An antibody Fv against a stress-response A/B barrel protein

A protein surface that mixes acidic and basic side chains poses an awkward problem for a binder. Charged groups must give up some of their water to pair, and a charge that complements one neighbor may repel the next. The target here, a stress-response A/B barrel domain-containing protein from Actinomycetes, presented such a surface across its helices, loops and an adjoining strand.

Target sequence: MITHMLVFRFRDDLPPGAAESVLAELETFPSRYPAMRNWRSGVNVSTRDTSMTHGFVVEFPTEQDLLDYLHSDSHERFVRERWRPVIERQAIVSLPTAGDAQPIERGHR

Starting Fv: VH: QVQLVQSGAEVKKPGSSVKVSCKASGGNFNLYAINWVRQAPGQGLEWMGGIKPYRGKTNYAQKFQGRVTITADKSTSTAYMELSSLRSEDTAVYYCARNLHPNYYGYIRLAVWGQGTTVTVSS VL: QSVLTQPPSASGTPGQRVTISCSGSSSNNDLIGFNWYQQLPGTAPKLLIYDDWRRPSGVPDRFSGSKSGTSASLAISGLQSEDEADYYCAAEDKKTDTVVFGGGIKLTVL

Here is the predicted structure of the unmutated complex.
Amino acid sequence: MITHMLVFRFRDDLPPGAAESVLAELETFPSRYPAMRNWRSGVNVSTRDTSMTHGFVVEFPTEQDLLDYLHSDSHERFVRERWRPVIERQAIVSLPTAGDAQPIERGHR
Amino acid sequence: QVQLVQSGAEVKKPGSSVKVSCKASGGNFNLYAINWVRQAPGQGLEWMGGIKPYRGKTNYAQKFQGRVTITADKSTSTAYMELSSLRSEDTAVYYCARNLHPNYYGYIRLAVWGQGTTVTVSS
Amino acid sequence: QSVLTQPPSASGTPGQRVTISCSGSSSNNDLIGFNWYQQLPGTAPKLLIYDDWRRPSGVPDRFSGSKSGTSASLAISGLQSEDEADYYCAAEDKKTDTVVFGGGIKLTVL
Repeated sequence: MITHMLVFRFRDDLPPGAAESVLAELETFPSRYPAMRNWRSGVNVSTRDTSMTHGFVVEFPTEQDLLDYLHSDSHERFVRERWRPVIERQAIVSLPTAGDAQPIERGHR
Repeated sequence: QVQLVQSGAEVKKPGSSVKVSCKASGGNFNLYAINWVRQAPGQGLEWMGGIKPYRGKTNYAQKFQGRVTITADKSTSTAYMELSSLRSEDTAVYYCARNLHPNYYGYIRLAVWGQGTTVTVSS
Repeated sequence: QSVLTQPPSASGTPGQRVTISCSGSSSNNDLIGFNWYQQLPGTAPKLLIYDDWRRPSGVPDRFSGSKSGTSASLAISGLQSEDEADYYCAAEDKKTDTVVFGGGIKLTVL
């Protein structure tokens, strides 16, 4: 299981409705990409760090499922035509969710 | 770090074909698009086409459609460009170049360039 | 077929700000993802700007890119003698999924 997370911020110079249109398309992703699990998205409500305004989190069963999504024609077209023109900055993290950490050795007797 | 190393210079006769290799080192070859760009003496850059090795998808400039074939061999991390029916105006330096990021396919962002391969077509 | 047009040459003096233009054809509004490349004599091109305005790591912030409609601009502030080179714009034609380069511009630093 891979947890895939983005935090992002829109450009300040967008036409009215441009950001909302892209967000609406983003919200269709769980129904478009059947490998996606546990999709969550929303506006950043933190008062500590406001550099990123939005985020989403989603899980994929395997790293291969994540890579197939990232390199799919539909995802590549969305990124090229809709995402990159409107996003000022983002940070992307993909983490394994279980069992991959090395065991902490218990003290020897 | 990522490097692209191309095959050496070639001298060809009109009507023949040339195949230039581009070996990638340091990186996950399968995840990055490879593009081919040529530059005739004293001229500008001209995009010929590219390949996405992950799915084997190719795109070609209309000018070269039917004469150019771009391939990739994942097992050797090598891309190839073959140009057939050579003419004197195909005399140029041929570059391979790799996109900047693997997880964003879209705009061609040619961040890593091979050293170039000079192809001379003369009778 | 989409076309990117650049003036053939430009010049400036050390310390100046120079703006280099790249104009897309008005009959083809499908050009996206403007890139800028610097080519020093006898070398392969170097990526300066991608996705209209973004700089790769290692490119000084005195290089900046912008886009207005189907046209793009590269600005070089604090011009230095080593900035003398050929500069190419490029973009993707989203209709044909192909790449277009401008004809290039020779920048001379006097």

All structures and binding effects described here were computed by a predictive model, and none was measured at the bench. Binder residues are marked HC (heavy chain) or LC (light chain), and unmarked residues belong to the target. Numbering runs sequentially along each chain. The starting Fv served as the first lead.

The substitution LC D97Q, in CDR-L3, came out behind the starting design in the prediction. The aspartate had formed a salt bridge with target R80. Glutamine can hydrogen-bond but carries no charge, so loss of the ion pair was a plausible cause, although the mutant could not be placed reliably on the target.

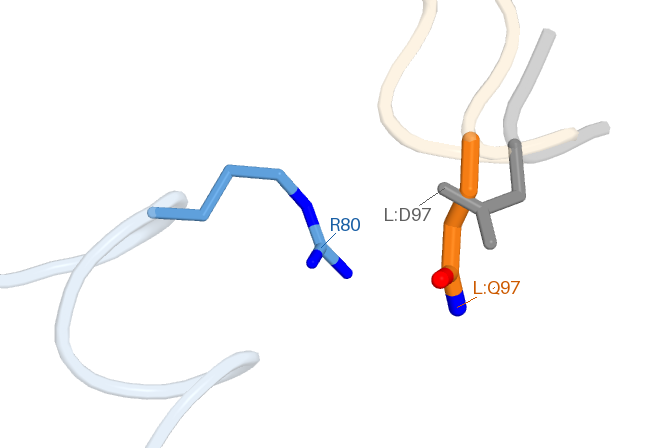
LC D97Q is shown near target R80, with the old side chain in gray, the new one in orange and the target residue in blue. Throughout, dashed lines are the polar contacts of just the one model drawn; the text goes by what most predictions agree on, which may be fewer bonds.

HC Y54L/LC I32L fell far behind in the prediction. In CDR-H2, the tyrosine had hydrogen-bonded to target Q64 and D68 while resting against L67 and H71, and in CDR-L1 the isoleucine had lain against R80. Leucine offers neither the hydroxyl nor the flat ring of tyrosine, which may have mattered, but no dependable complex emerged and the two effects could not be separated.

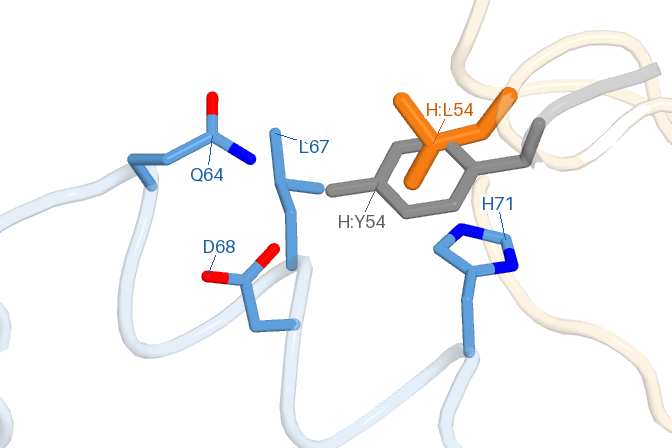
HC Y54L is shown with target Q64, L67, D68 and H71.

The prediction put HC L31V/Y54T far behind as well, and left its binding geometry uncertain. HC L31, in CDR-H1, had shared target H71 with the tyrosine. Both replacements were shorter and branched close to the backbone, so they probably could not span the same helical patch, even though threonine retained a hydroxyl.

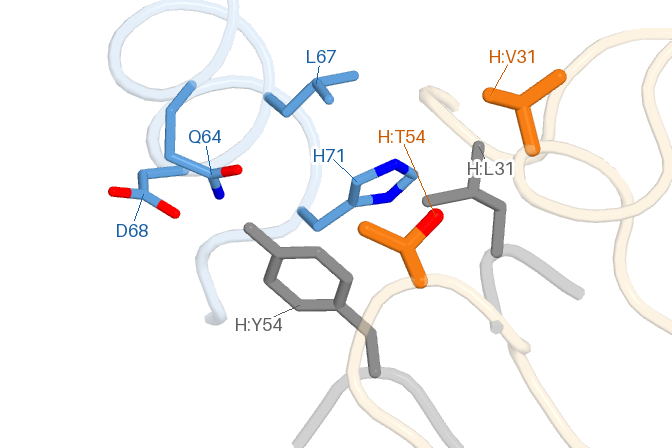
HC L31V/Y54T is shown with target Q64, L67, D68 and H71.

HC N103Y/Y105N, which exchanged two side chains in CDR-H3, came out far behind in the prediction. HC N103 had made no consistent contact, and HC Y105 had only grazed target V79, R80 and R84. Such sparse contacts did not explain so large a loss, and the mutant gave no trustworthy structure to inspect.

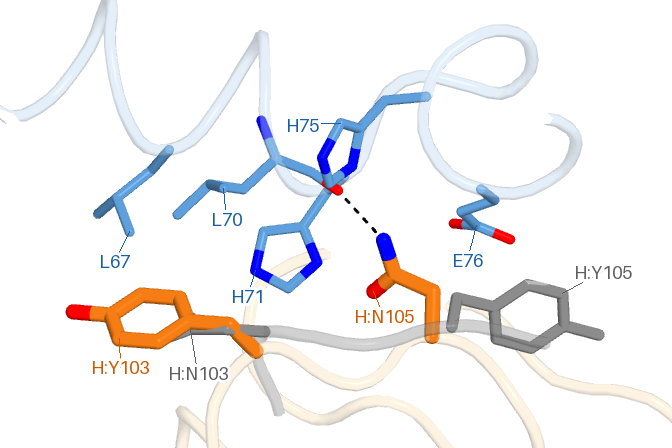
HC N103Y/Y105N is shown with target L67, L70, H71, H75 and E76.

The charge reversal HC R109D came out ahead in the prediction and became the current lead. This CDR-H3 arginine had stood close to target R84, another positive charge. The aspartate found no lasting partner, and LC E92 ceased to lean on R80, so the gain most likely came from relieving repulsion.

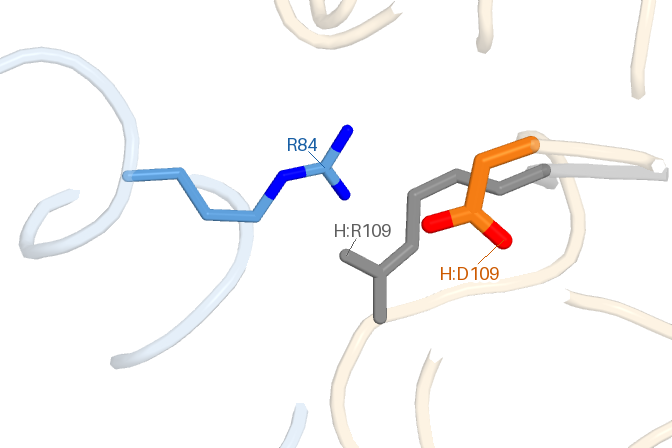
HC R109D is shown with target R84.

On that background, HC P102S finished about level in the prediction and was not kept. Neither proline nor serine engaged the target steadily from this CDR-H3 position. Nearby, HC Y104 lost its contact with target H71 at no evident cost.

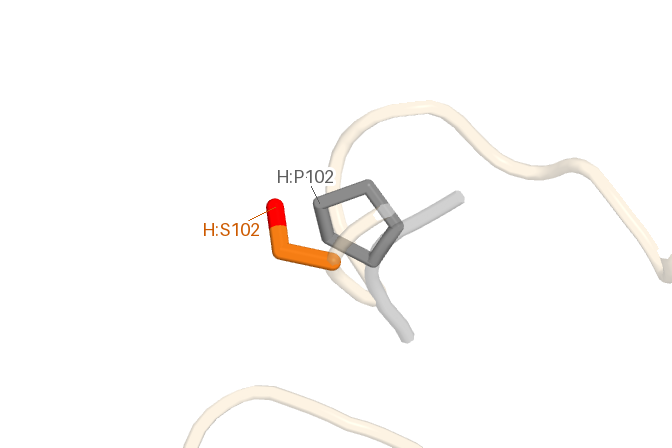
HC P102S is shown with no target residue near enough to draw.

HC Y104H/LC R54S dropped behind the current lead in the prediction. The CDR-H3 tyrosine had covered target L70 and H71, whereas histidine reached only L70. In CDR-L2, serine gave up the hydrogen bonds that arginine had made to the backbone of I87 and E88. Either loss of reach could have been responsible.

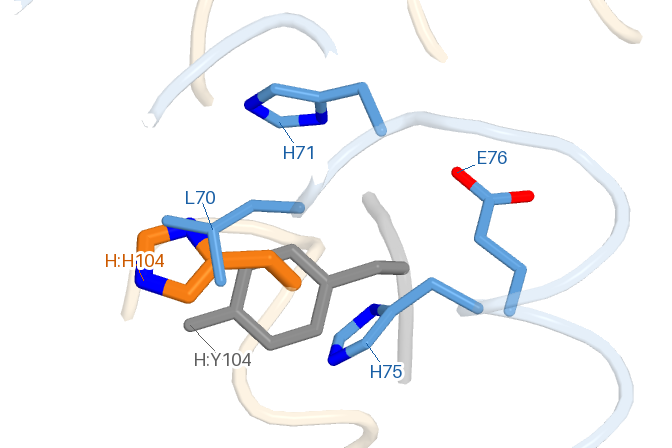
HC Y104H is shown with target L70, H71, H75 and E76.

The mutant HC G106W/LC I32E also came out behind in the prediction. In CDR-H3, tryptophan settled against target R84, where glycine had merely brushed R80 and R84. Glutamate lost the isoleucine's close contact with R80 and formed no salt bridge with either arginine. A charge left unpaired may have been a poor exchange for nonpolar packing, though the bulky tryptophan could also have been at fault.

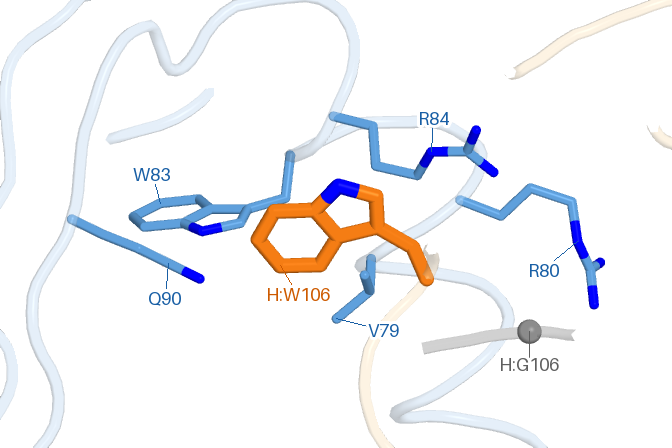
HC G106W is shown with target V79, R80, W83, R84 and Q90, with the old binder superimposed on the new pose.

With HC N103E/I108G, the design moved ahead in the prediction, and both CDR-H3 substitutions joined the current lead. The asparagine had skimmed target H71 and E76; glutamate packed against H71, despite approaching the negative charge of E76. HC position 108 had no stable contact before or after. Elsewhere, LC D52 gained a salt bridge to R11, and LC D97 came to rest on R80 while nearing the like charge of E76. These scattered changes suggested an adjustment of the whole interface that could not be assigned to either substitution alone.

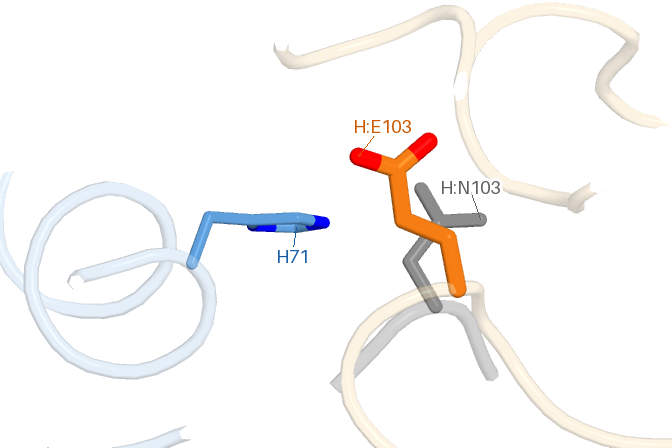
HC N103E is shown with target H71.

The prediction scarcely distinguished HC L31N/Y104F from the current lead, which was retained. Asparagine lost what had become a marginal contact between HC L31 and target H71. Phenylalanine preserved the tyrosine's packing on L70, H71 and H75, though not on E76, suggesting that the hydroxyl was dispensable here.

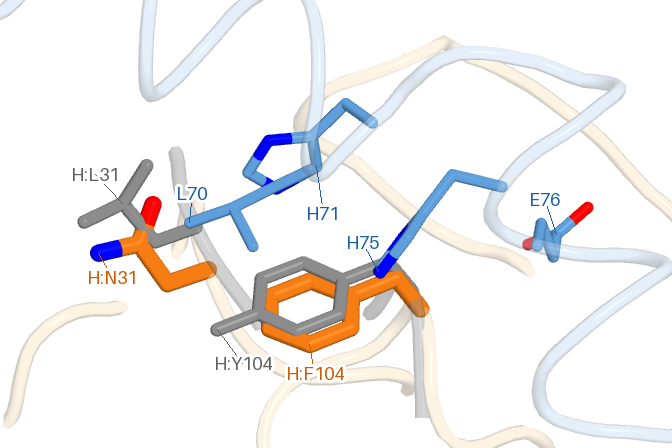
HC L31N/Y104F is shown with target L70, H71, H75 and E76.

LC R54K came out about even in the prediction and was set aside. Arginine had donated a hydrogen bond to the backbone of target E88, and lysine donated one to that of I87. Either long, basic side chain appeared able to serve this stretch of main chain.

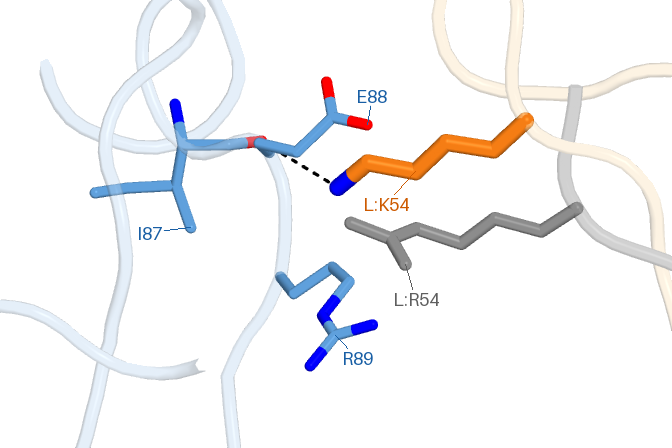
LC R54K is shown with target I87, E88 and R89.

HC Y105D/LC G33F likewise ran level in the prediction, leaving the current lead in place. Aspartate surrendered the tyrosine's packing and backbone hydrogen bond with target R84, while the new CDR-L1 phenylalanine lay across R80, R84 and P85. HC G106 and HC Y107 picked up contacts with R84, and HC E103 hydrogen-bonded to H71, but HC R55 let go of H71 and E76, and HC Y104 of H75. Gains and losses apparently cancelled.

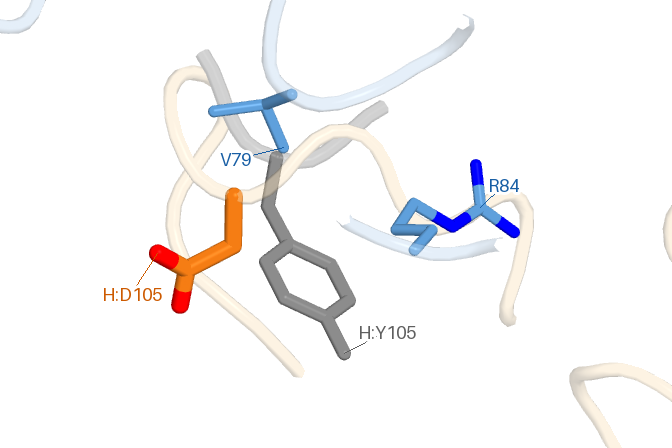
HC Y105D is shown with target V79 and R84.

HC L110M, in CDR-H3, was neither ahead nor behind in the prediction and was not carried forward. Neither side chain held a contact with the target. The salt bridge from LC D52 to target R11 and the packing of LC D97 on R80 disappeared without a clear penalty.

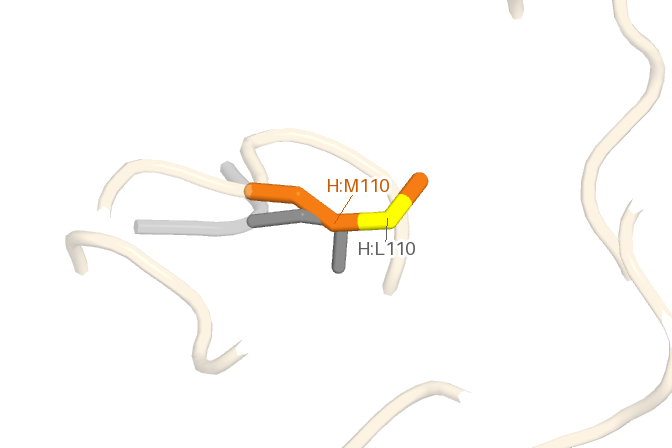
HC L110M is shown with no target residue within drawing range.

LC W53R/R54K pulled ahead in the prediction and became the current lead. The CDR-L2 tryptophan had simply rested on target E88, whereas arginine formed a salt bridge with it, albeit near the positive R11. Lysine maintained the hydrogen bond to the E88 backbone, and HC R55 lost its salt bridge with E76. Because LC R54K alone had changed little on the same background, the new ion pair was the likely source of the gain.

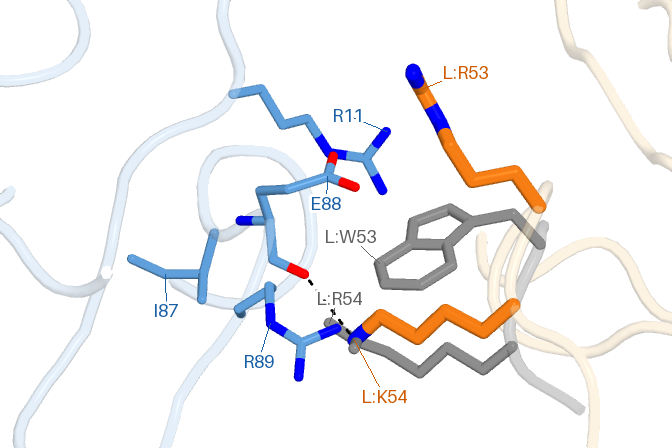
LC W53R/R54K is shown with target R11, I87, E88 and R89.

HC E103I/LC R53W came out behind in the prediction. Isoleucine reached target I92 from a position where glutamate had by then no steady partner. The restored tryptophan replaced the salt bridge to E88 with packing alone, LC K54 lost its hydrogen bond to the E88 backbone, and HC R55 no longer lay against H71. The result fitted a preference for a positive charge opposite E88, although the isoleucine may have contributed.

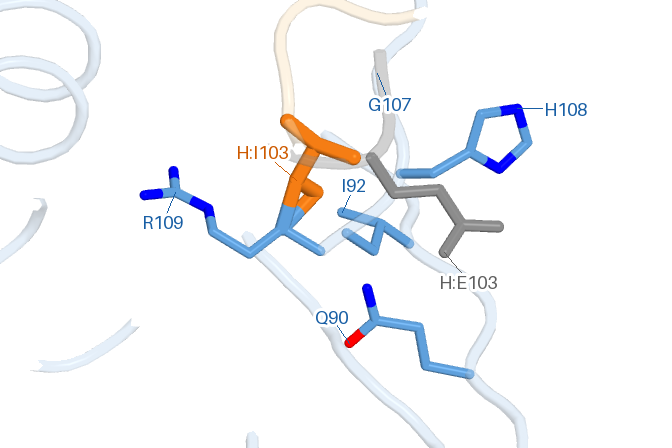
HC E103I is shown with target residues Q90, I92, G107, H108 and R109.

The prediction placed LC G33Y/D51N behind the current lead. Where glycine had hardly met the target, tyrosine hydrogen-bonded to the backbone of V79 and R80 and covered R80, R84 and P85. In CDR-L2, however, asparagine reduced the aspartate's salt bridge with R84 to a glancing contact. HC R55 also lost its packing on H71, while HC K57 escaped the like charge of R80. Since an aromatic ring at LC position 33 had been tolerated in another pairing, the broken salt bridge was the likelier cause, though it was not tested alone.

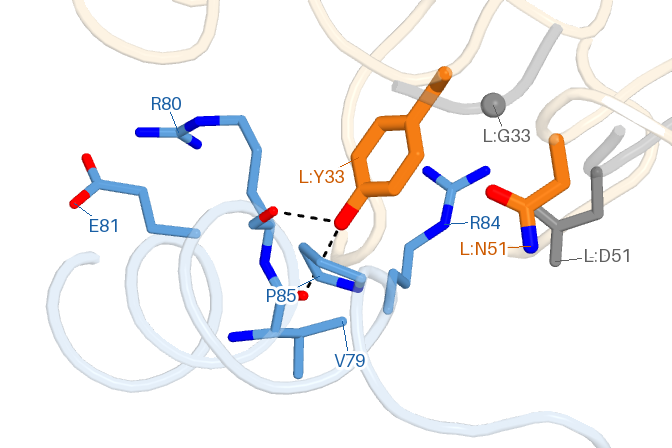
LC G33Y/D51N is shown with target V79, R80, E81, R84 and P85.

The best design overall carried HC N103E/I108G/R109D and LC W53R/R54K. It came out far ahead of the starting Fv in the prediction, with moderate confidence in the modelled interface.

Final Fv: VH: QVQLVQSGAEVKKPGSSVKVSCKASGGNFNLYAINWVRQAPGQGLEWMGGIKPYRGKTNYAQKFQGRVTITADKSTSTAYMELSSLRSEDTAVYYCARNLHPEYYGYGDLAVWGQGTTVTVSS VL: QSVLTQPPSASGTPGQRVTISCSGSSSNNDLIGFNWYQQLPGTAPKLLIYDDRKRPSGVPDRFSGSKSGTSASLAISGLQSEDEADYYCAAEDKKTDTVVFGGGIKLTVL

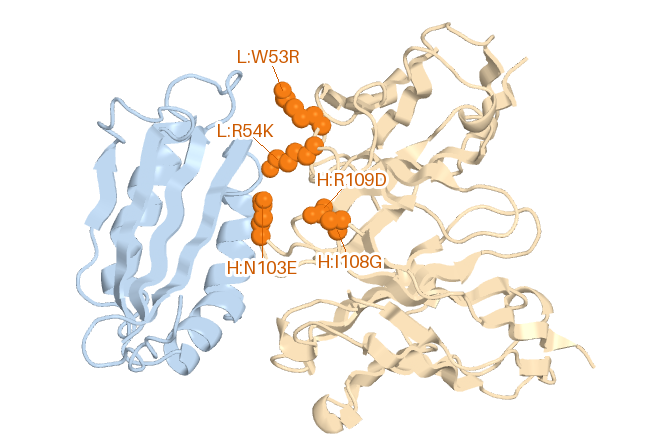
The whole final complex is shown with the target in pale blue, the binder in pale orange and the side chains that differ from the start as orange spheres.

Taken together, the predictions favored a binder that matched this target's charges locally. Acidic side chains met its arginines, with LC D97 at R80, LC D51 and LC E92 at R84, and the seemingly less critical LC D52 at R11. Basic side chains met its carboxylates, with HC K52 and HC K57 at E76, HC R55 at D73, LC K95 at E81 and LC R53 at E88. Around these pairs, the favored designs kept a tyrosine at HC position 54 for both packing and hydrogen bonding, a nonpolar side chain at LC position 32, and a long hydrogen-bond donor at LC position 54.

The predictions argued against a positive charge at HC position 109 near target R84, and against neutralizing the aspartates paired with R80 and, less certainly, R84. Double mutants also cautioned against shrinking HC Y54 or exchanging the CDR-H3 side chains at HC positions 103 and 105. Added aromatic bulk over R80 and R84 made new contacts but brought no predicted advantage in the combinations tried.